The binder covers a patch of strand, loop and helix on the single-stranded DNA-binding protein of Fructobacillus fructosus, a surface that mixes charged side chains, aromatic rings and exposed backbone.

Target: MINRVVLTGRLTKDVEVRYTQSGVAVGSFNLAVQRPFKDANGERESDFINAVIWRKAAENFANFTGKGALVAIEGRLQTRN

Starting antibody Fv: VH: QVQLTESGPGLVAPSQSLSITCTVSGFSITGAKMHWVRQPPGKGLEWLVVIGNEANIHYNSALKSRLSISKDNSKSQVFLKMNSLQTDDTAMYYCARNAALDYWGQGTTLTVSS VL: DIELTQSPATLSVTPGDSVSLSCRASQSIKQQLHWYQQKSHESPRLLIKYAFVRESGIPSRFSGSGSGTDFTLSINSVETEDFGMYFCQQNYEYPATFGGGTKLEIK

Backbone model:
């Protein structure tokens, strides 16, 4: 089944990196994705999307990005608690 | 292979401005987190600023009004400017990289004295 | 700003002893705590990142533990090259902050 998400947005905070007990890097981040239309005040609202990136890419992403950085991501949609 | 080298004026009079440069080799600084950290003689480490890109700059809040940072990706250089120097700005100034500071330069000494 | 309190300020030990260095944060910083060694007349060197992950090239006698507010750097069987200053640092929120350091010195 097709499950693909492609987003462009700005990080709301630095990527939070942690390591699992098995030594796998995990990066958590939140992405502000601007909507295509302005509201009544002339401002564009944003959707705020939580995302996770794994392994070496997690630490690299954290090292090469930060709050306010414009990024493009490609992944899959997943629910979690 | 990764190398960071700081260079600066060494001695500066009070009220003058500091300009110091971190020259980098062994990796691309484009988008990389680059930091400045200082250490007064015989004292601990004080974080000053980080730059990732022009939109990702964070300053030490106590020093923000006196600091500016920029970088030239094509020259692999990071620049720190500090205005209104005082004698308590005398310190070793280090550049370092990444979220956890995994590489540090040798440092450049700044003495602020009349 | 997040305050990091290192204790003790000084540890005097004989090579071969095992030691633990403490770093306590004024609020939870999760795992966002890093340990650095600074020998006399040298730049700091990253030892442990993200509370417990040993940086490449760091001897296995160095280990880190803790999360939240209480963190420990352990050195099992101190060697003569280990004497110097040890700093903890957080990057959970800006401004990034360092602890005041622990001096490890020969007894």
């Amino acid at each position: 089944m097709i499950n693909r998400v492609v987003l462009t947005g700005r990080l709301t905070k630095d990527v939070e990196v942690r390591y699992t007990q098995s030594g796998v890097a995990v990066g958590s981040f939140n992405l502000a994705v601007q909507r295509p239309f302005k509201d009544a005040n002339g401002e564009r609202e944003s959707d705020f999307i939580n995302a996770v990136i794994w392994r070496k890419a997690a630490e690299n992403f954290a090292n090469f990005t930060g709050k306010g950085a414009l990024v493009a991501i490609e992944g899959r949609l997943q629910t979690r608690n | 292979q990764v190398q960071l080298t700081e260079s600066g004026p060494g001695l500066v009079a009070p009220s003058q401005s500091l300009s110091i440069t971190c020259t980098v080799s062994g990796f691309s600084i484009t988008g990389a987190k680059m930091h400045w950290v200082r250490q007064p003689p015989g004292k601990g480490l004080e974080w000053l600023v980080v730059i990732g890109n022009e939109a990702n700059i964070h300053y030490n809040s106590a020093l923000k009004s006196r600091l500016s940072i920029s970088k030239d990706n094509s020259k692999s250089q990071v620049f720190l400017k500090m205005n209104s120097l005082q004698t308590d700005d005398t310190a070793m100034y280090y550049c370092a990289r990444n979220a956890a500071l995994d590489y540090w330069g040798q440092g450049t000494t700044l003495t602020v004295s009349s | 700003d997040i305050e990091l309190t290192q204790s003790p300020a000084t540890l005097s030990v004989t090579p071969g002893d095992s030691v633990s260095l403490s770093c306590r944060a004024s609020q939870s910083i999760k795992q966002q705590l890093h340990w650095y060694q600074q020998k006399s007349h040298e730049s700091p060197r990253l030892l442990i990142k993200y509370a417990f992950v040993r940086e490449s090239g760091i001897p296995s006698r160095f280990s880190g533990s803790g999360s939240g507010t209480d963190f420990t750097l352990s050195i099992n069987s101190v060697e003569t090259e280990d004497f110097g200053m040890y700093f903890c640092q957080q990057n959970y929120e800006y401004p990034a902050t360092f602890g005041g350091g622990t001096k490890l010195e020969i007894k």

Every structure and outcome here is a model's prediction, and none comes from an experiment. Numbering is sequential along each chain, and residues not assigned to the heavy or light chain are the target's. The light chain lies mainly along Asp14 to Tyr19, and the heavy chain around Ala62 to Gly66.

The first candidate has aspartate in place of heavy-chain His58, which has no stable contact, and tryptophan in place of light-chain Tyr50, which rests on Val17 and Tyr19. Its predicted affinity is maintained, and the start remains the current lead. Tryptophan keeps both partners, suggesting that either ring fits, while aspartate just grazes Lys67.

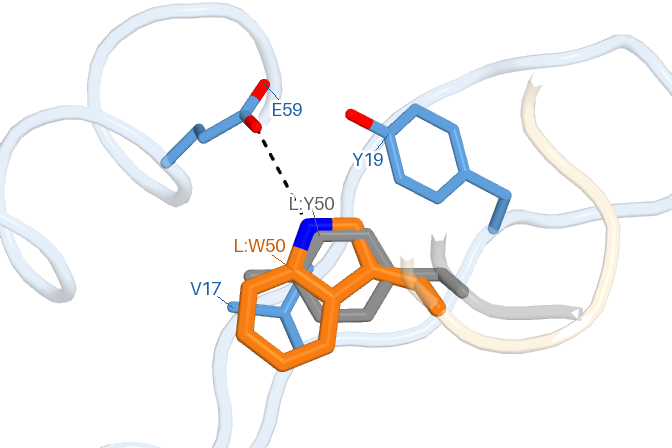
Tryptophan (orange) in place of light-chain Tyr50 (gray), with target Val17, Tyr19 and Glu59 (blue). Only one of the repeated predictions is pictured each time, with dashes for its possible hydrogen bonds; the description keeps to bonds found in a majority of the models.

Next come tryptophan in place of light-chain Gln32, which hydrogen-bonds to Val17's backbone, and arginine in place of light-chain Lys49, which salt-bridges Glu59. Basically, the pair pushes predicted binding sharply downward. Both interactions survive, but heavy-chain Lys33 loses its salt bridge to Asp14, so the added bulk may shift the whole binder.

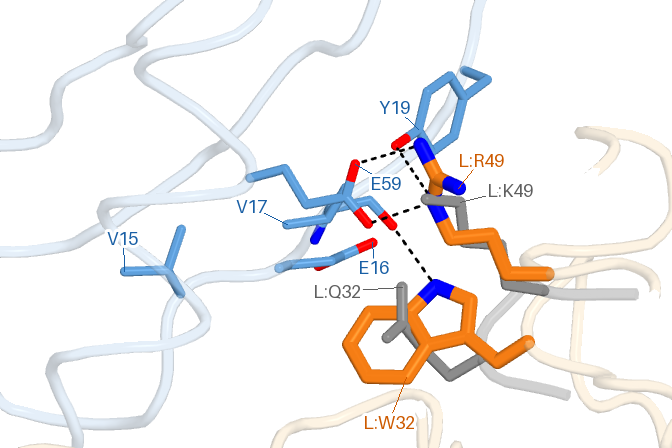
Tryptophan and arginine at light-chain 32 and 49, with target Glu16, Val17, Tyr19 and Glu59.

Heavy-chain Lys33 bridges to Asp14 and bonds to the backbone of Ala62, Asn63 and Thr65. This candidate puts leucine in its place, and tryptophan in place of light-chain Tyr94, another Asp14 partner. Against the current lead, it likely loses on modelled binding. Tryptophan still bonds to Asp14, but leucine only brushes the helix, and the missing charged amine is a plausible cause.

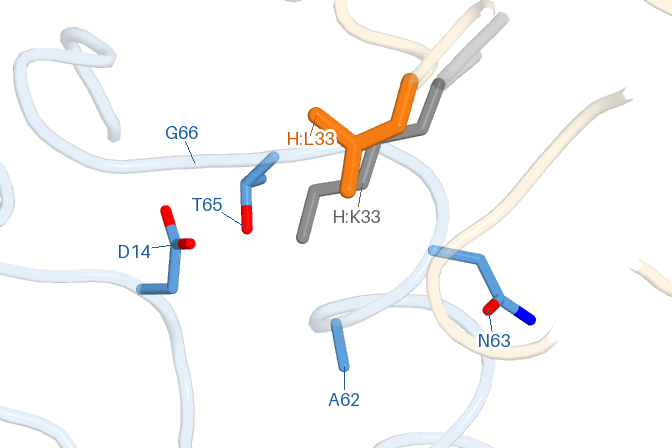
Leucine in place of heavy-chain Lys33, with target Asp14, Ala62, Asn63 and Thr65.

Four light-chain residues that contact Tyr19 now change together: glutamate in place of Gln31, lysine in place of Tyr50, tyrosine in place of Phe52 and glycine in place of Val53. The set seems to hurt predicted binding badly. No reliable placement on the target emerges, so the cost of thinning the nonpolar cover over Tyr19 is only a guess.

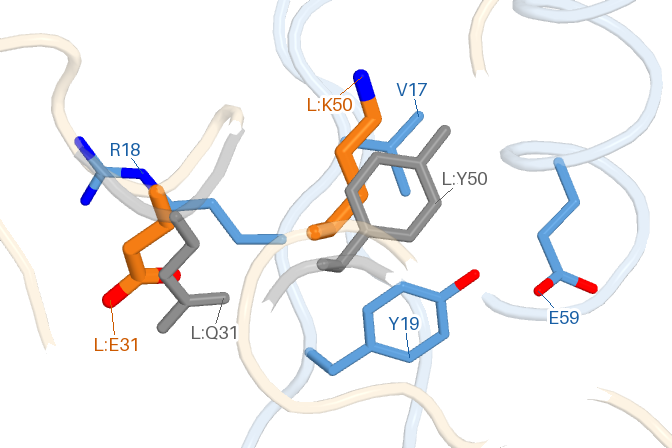
Lysine and glutamate at light-chain 50 and 31, with target Val17, Arg18 and Tyr19.

Histidine in place of heavy-chain Asn56, which lies against Gly66, accompanies tryptophan in place of light-chain Gln32, the partner of Val17's backbone. Expected affinity is severely compromised. Histidine makes only glancing contact, and light-chain Tyr94 lets go of Asp14. Both candidates with this tryptophan disturb Asp14, which makes it a suspect, though neither isolates it.

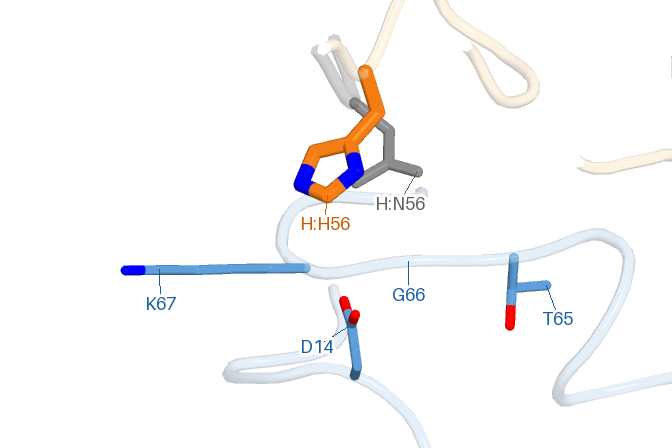
Histidine in place of heavy-chain Asn56, with target Asp14, Gly66 and Lys67.

Another candidate has glycine in place of heavy-chain Asn98, which leans on Asn63, and lysine in place of light-chain Tyr94, which lies against Asp14 and bonds to it. What this does to computed binding is reduce it. Lysine forms a salt bridge with Asp14, but that apparently cannot repay the packing lost at both positions.

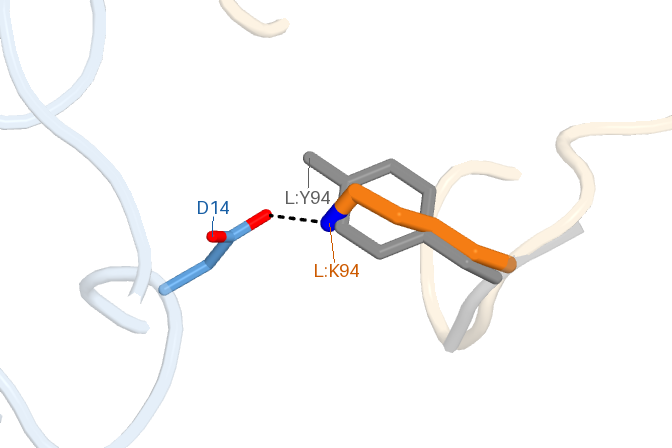
Lysine in place of light-chain Tyr94, with target Asp14.

Glycine goes in place of heavy-chain Ser28, which skims Phe64, and valine in place of light-chain Tyr50, which covers Val17 and Tyr19. Predicted affinity decreases. Valine keeps Tyr19 but not Val17, suggesting that it takes a ring to span both.

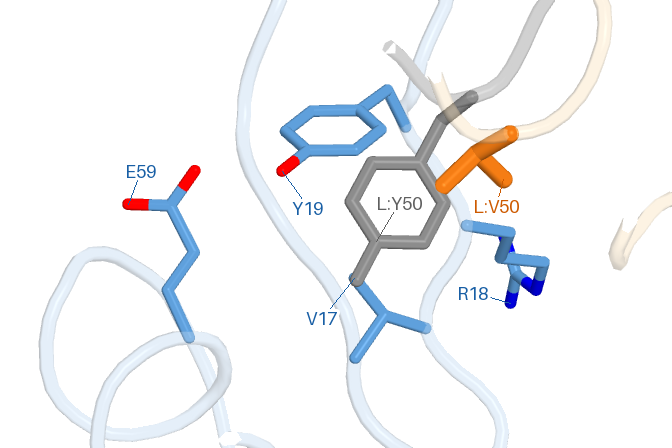
Valine in place of light-chain Tyr50, with target Val17 and Tyr19.

Now come valine in place of heavy-chain Thr30 and tyrosine in place of heavy-chain Glu54, two residues without consistent target contact. The pair pushes modelled binding upward and becomes the current lead. Neither new side chain holds the target, so the contacts offer no direct explanation. Nearby, heavy-chain Asn56 trades Gly66 for Ala69 and heavy-chain His58 bonds to Lys67's backbone, perhaps because their loop settles differently.

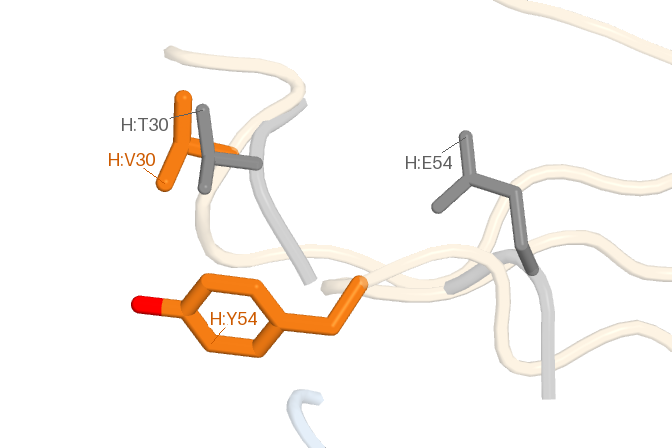
Valine in place of heavy-chain Thr30 and tyrosine in place of heavy-chain Glu54.

Threonine returns in place of heavy-chain Val30, which is clear of the target, alongside arginine in place of heavy-chain Gly31, which grazes Asn63 and Phe64. Against the current lead, this likely wins on predicted binding, and both edits carry forward. Threonine has no stable contact, while arginine lies against Phe64. Its long chain and flat, charged tip suit an aromatic ring, which may explain the gain.

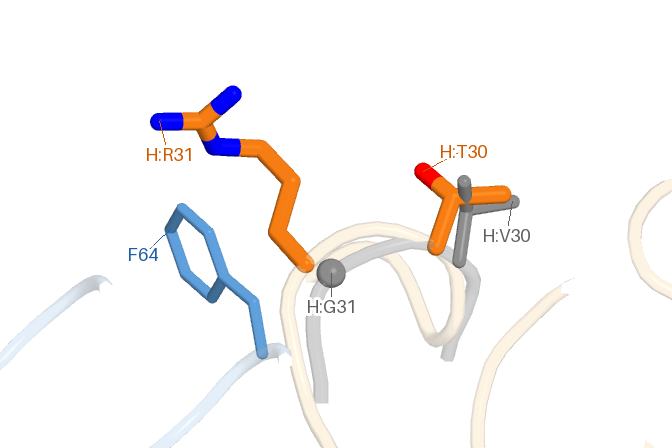
Arginine and threonine at heavy-chain 31 and 30, with target Phe64.

The next candidate puts glycine in place of that Phe64 partner, heavy-chain Arg31, and aspartate in place of heavy-chain Ala99, which touches Ala62 and bonds through its backbone to Asn63. This seems to hurt computed binding greatly. The backbone bond stays, but these positions lose their packing against Phe64 and Ala62. A carboxylate may also be costly to bury beside the helix.

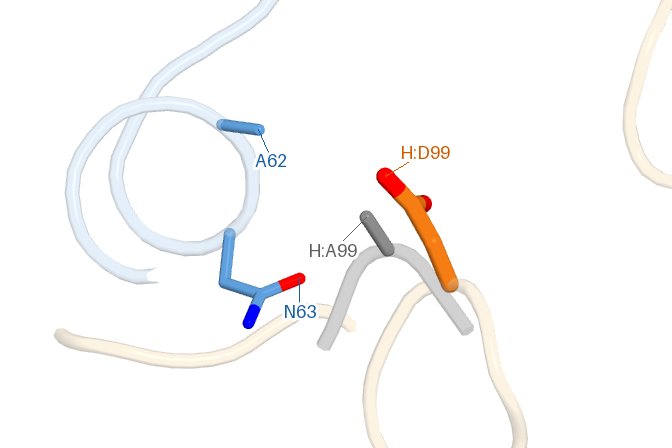
Aspartate in place of heavy-chain Ala99, with target Ala62 and Asn63.

Glycine in place of heavy-chain Arg31 appears again, with arginine in place of heavy-chain Ala32, which skims Asn63 and Phe64, asparagine in place of heavy-chain Gly52, which has no regular partner, and tryptophan in place of light-chain Phe52, which sits on Tyr19. Expected affinity is improved, making this the current lead. The new arginine takes over Phe64, asparagine meets Thr65, and tryptophan spans Tyr19 and Thr20. Broader coverage probably helps, though no single edit can claim the credit.

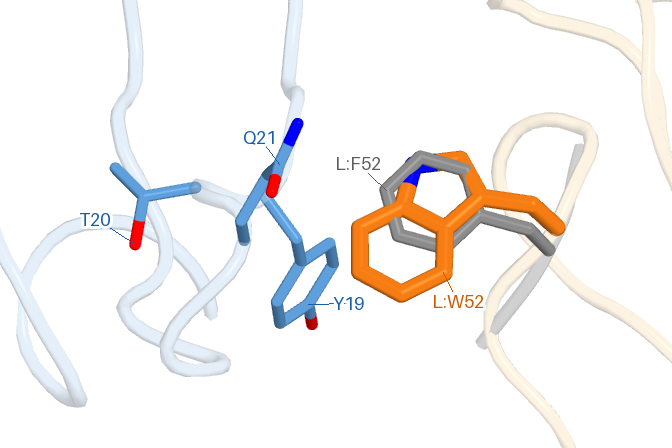
Tryptophan in place of light-chain Phe52, with target Tyr19, Thr20 and Gln21.

Asparagine in place of heavy-chain Thr30, now at the edge of Phe64, joins leucine in place of heavy-chain Lys33, the link to Asp14 and the target backbone. Predicted affinity decreases steeply. Leucine fits against Asn63 and Thr65, but the salt bridge and the bonds to Ala62 and Thr65 vanish, again suggesting that the amine matters.

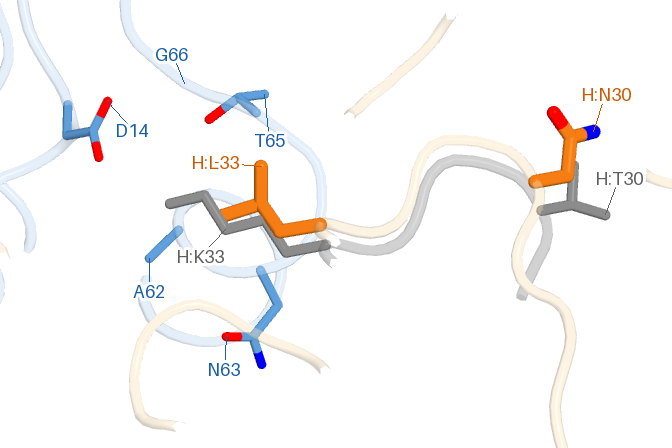
Leucine and asparagine at heavy-chain 33 and 30, with target Asp14, Ala62, Asn63 and Thr65.

Serine goes in place of light-chain Lys49, by now only brushing Tyr19 and Glu59, and alanine in place of light-chain Val53, which rests on Tyr19. Basically, modelled binding goes nowhere, and the current lead stays. Alanine still reaches Tyr19, and serine, though out of contact, apparently gives up little.

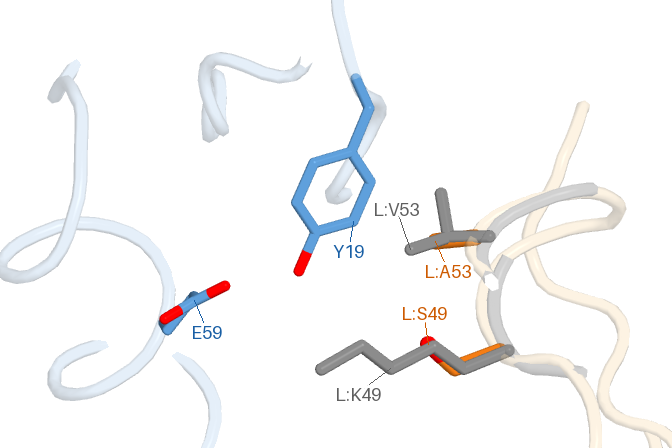
Alanine and serine at light-chain 53 and 49, with target Tyr19 and Glu59.

Another candidate has lysine in place of heavy-chain Arg32, on Phe64, and valine in place of heavy-chain Ala99, on Ala62. It also has phenylalanine in place of light-chain Tyr92 and light-chain Tyr94, which touch Glu16 and Asp14 respectively. Against the current lead, it likely loses heavily on predicted binding. Valine keeps its contacts, but lysine leaves Phe64 and both phenylalanines fall away from their acidic partners. Arginine's flat tip and the tyrosine hydroxyls may each be missed.

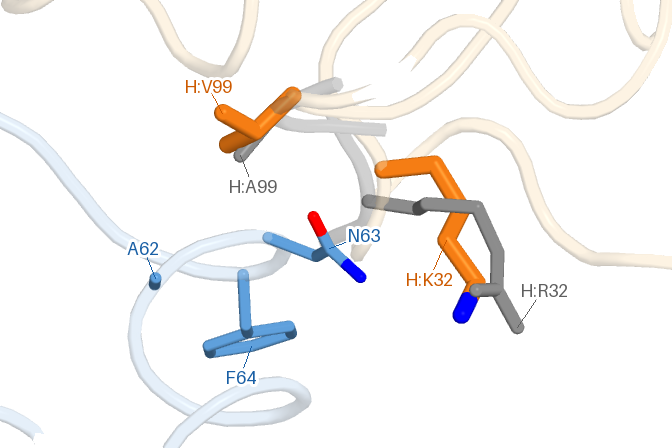
Valine and lysine at heavy-chain 99 and 32, with target Ala62, Asn63 and Phe64.

Four heavy-chain edits follow: glutamine in place of Arg32, aspartate in place of both His58 and Asn98, and leucine in place of Ala99. The old residues touch target Phe64, Lys67, Asn63 and Ala62 respectively. The set seems to hurt computed binding severely. The Phe64 and Lys67 contacts disappear, and heavy-chain Lys33 parts from Asp14, losses that probably outweigh a new hydrogen bond to Asn63.

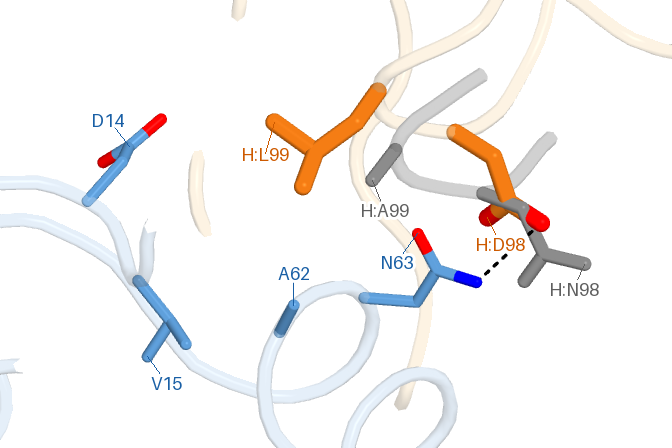
Leucine and aspartate at heavy-chain 99 and 98, with target Asp14, Ala62 and Asn63.

The heavy chain now receives leucine in place of Arg32, alanine in place of Asn52 and valine in place of Ala99, which meet target Phe64, Thr65 and Ala62 respectively. Valine also goes in place of light-chain Ile29, which has no stable contact. Expected affinity is compromised. Leucine keeps Phe64, but alanine hardly reaches Thr65 and heavy-chain Asn56 loses its bond to Gly66, so a looser hold on that target loop may be responsible.

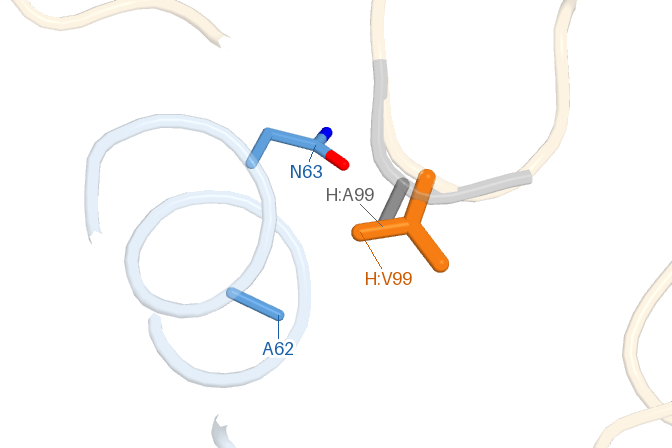
Valine in place of heavy-chain Ala99, with target Ala62 and Asn63.

The best design overall is the eleventh candidate, predicted to bind far better than the start. It carries heavy-chain Arg32, Asn52 and Tyr54, plus light-chain Trp52.

Final design: VH: QVQLTESGPGLVAPSQSLSITCTVSGFSITGRKMHWVRQPPGKGLEWLVVINNYANIHYNSALKSRLSISKDNSKSQVFLKMNSLQTDDTAMYYCARNAALDYWGQGTTLTVSS VL: DIELTQSPATLSVTPGDSVSLSCRASQSIKQQLHWYQQKSHESPRLLIKYAWVRESGIPSRFSGSGSGTDFTLSINSVETEDFGMYFCQQNYEYPATFGGGTKLEIK

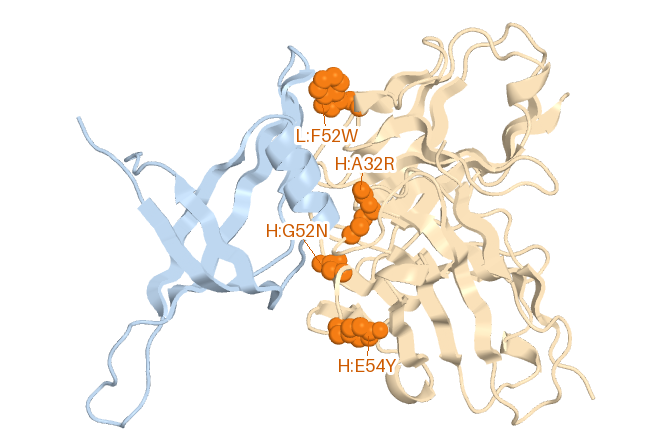
The final complex, with the target pale blue, the binder pale orange and side chains that differ from the start as orange spheres.

The predictions favor a binder that holds Asp14 with both chains, through lysine at heavy-chain 33 and tyrosine at light-chain 94. Along Val17 to Thr20, they favor broad aromatic rings at light-chain 50 and 52, with light-chain Lys30, Gln32 and Tyr92 against target Glu16. At the helix, they favor arginine at heavy-chain 32 over Phe64, asparagine at heavy-chain 98 and a small alanine at heavy-chain 99. Polar heavy-chain Asn52, Asn56 and His58 line the target loop beyond.

Light-chain 49 and 53 appear to tolerate smaller side chains. The edits to avoid, with the caution that each comes bundled with others, are leucine at heavy-chain 33, tryptophan at light-chain 32, loss of the ring at light-chain 50, replacement of light-chain Tyr94, and larger or charged residues at heavy-chain 99.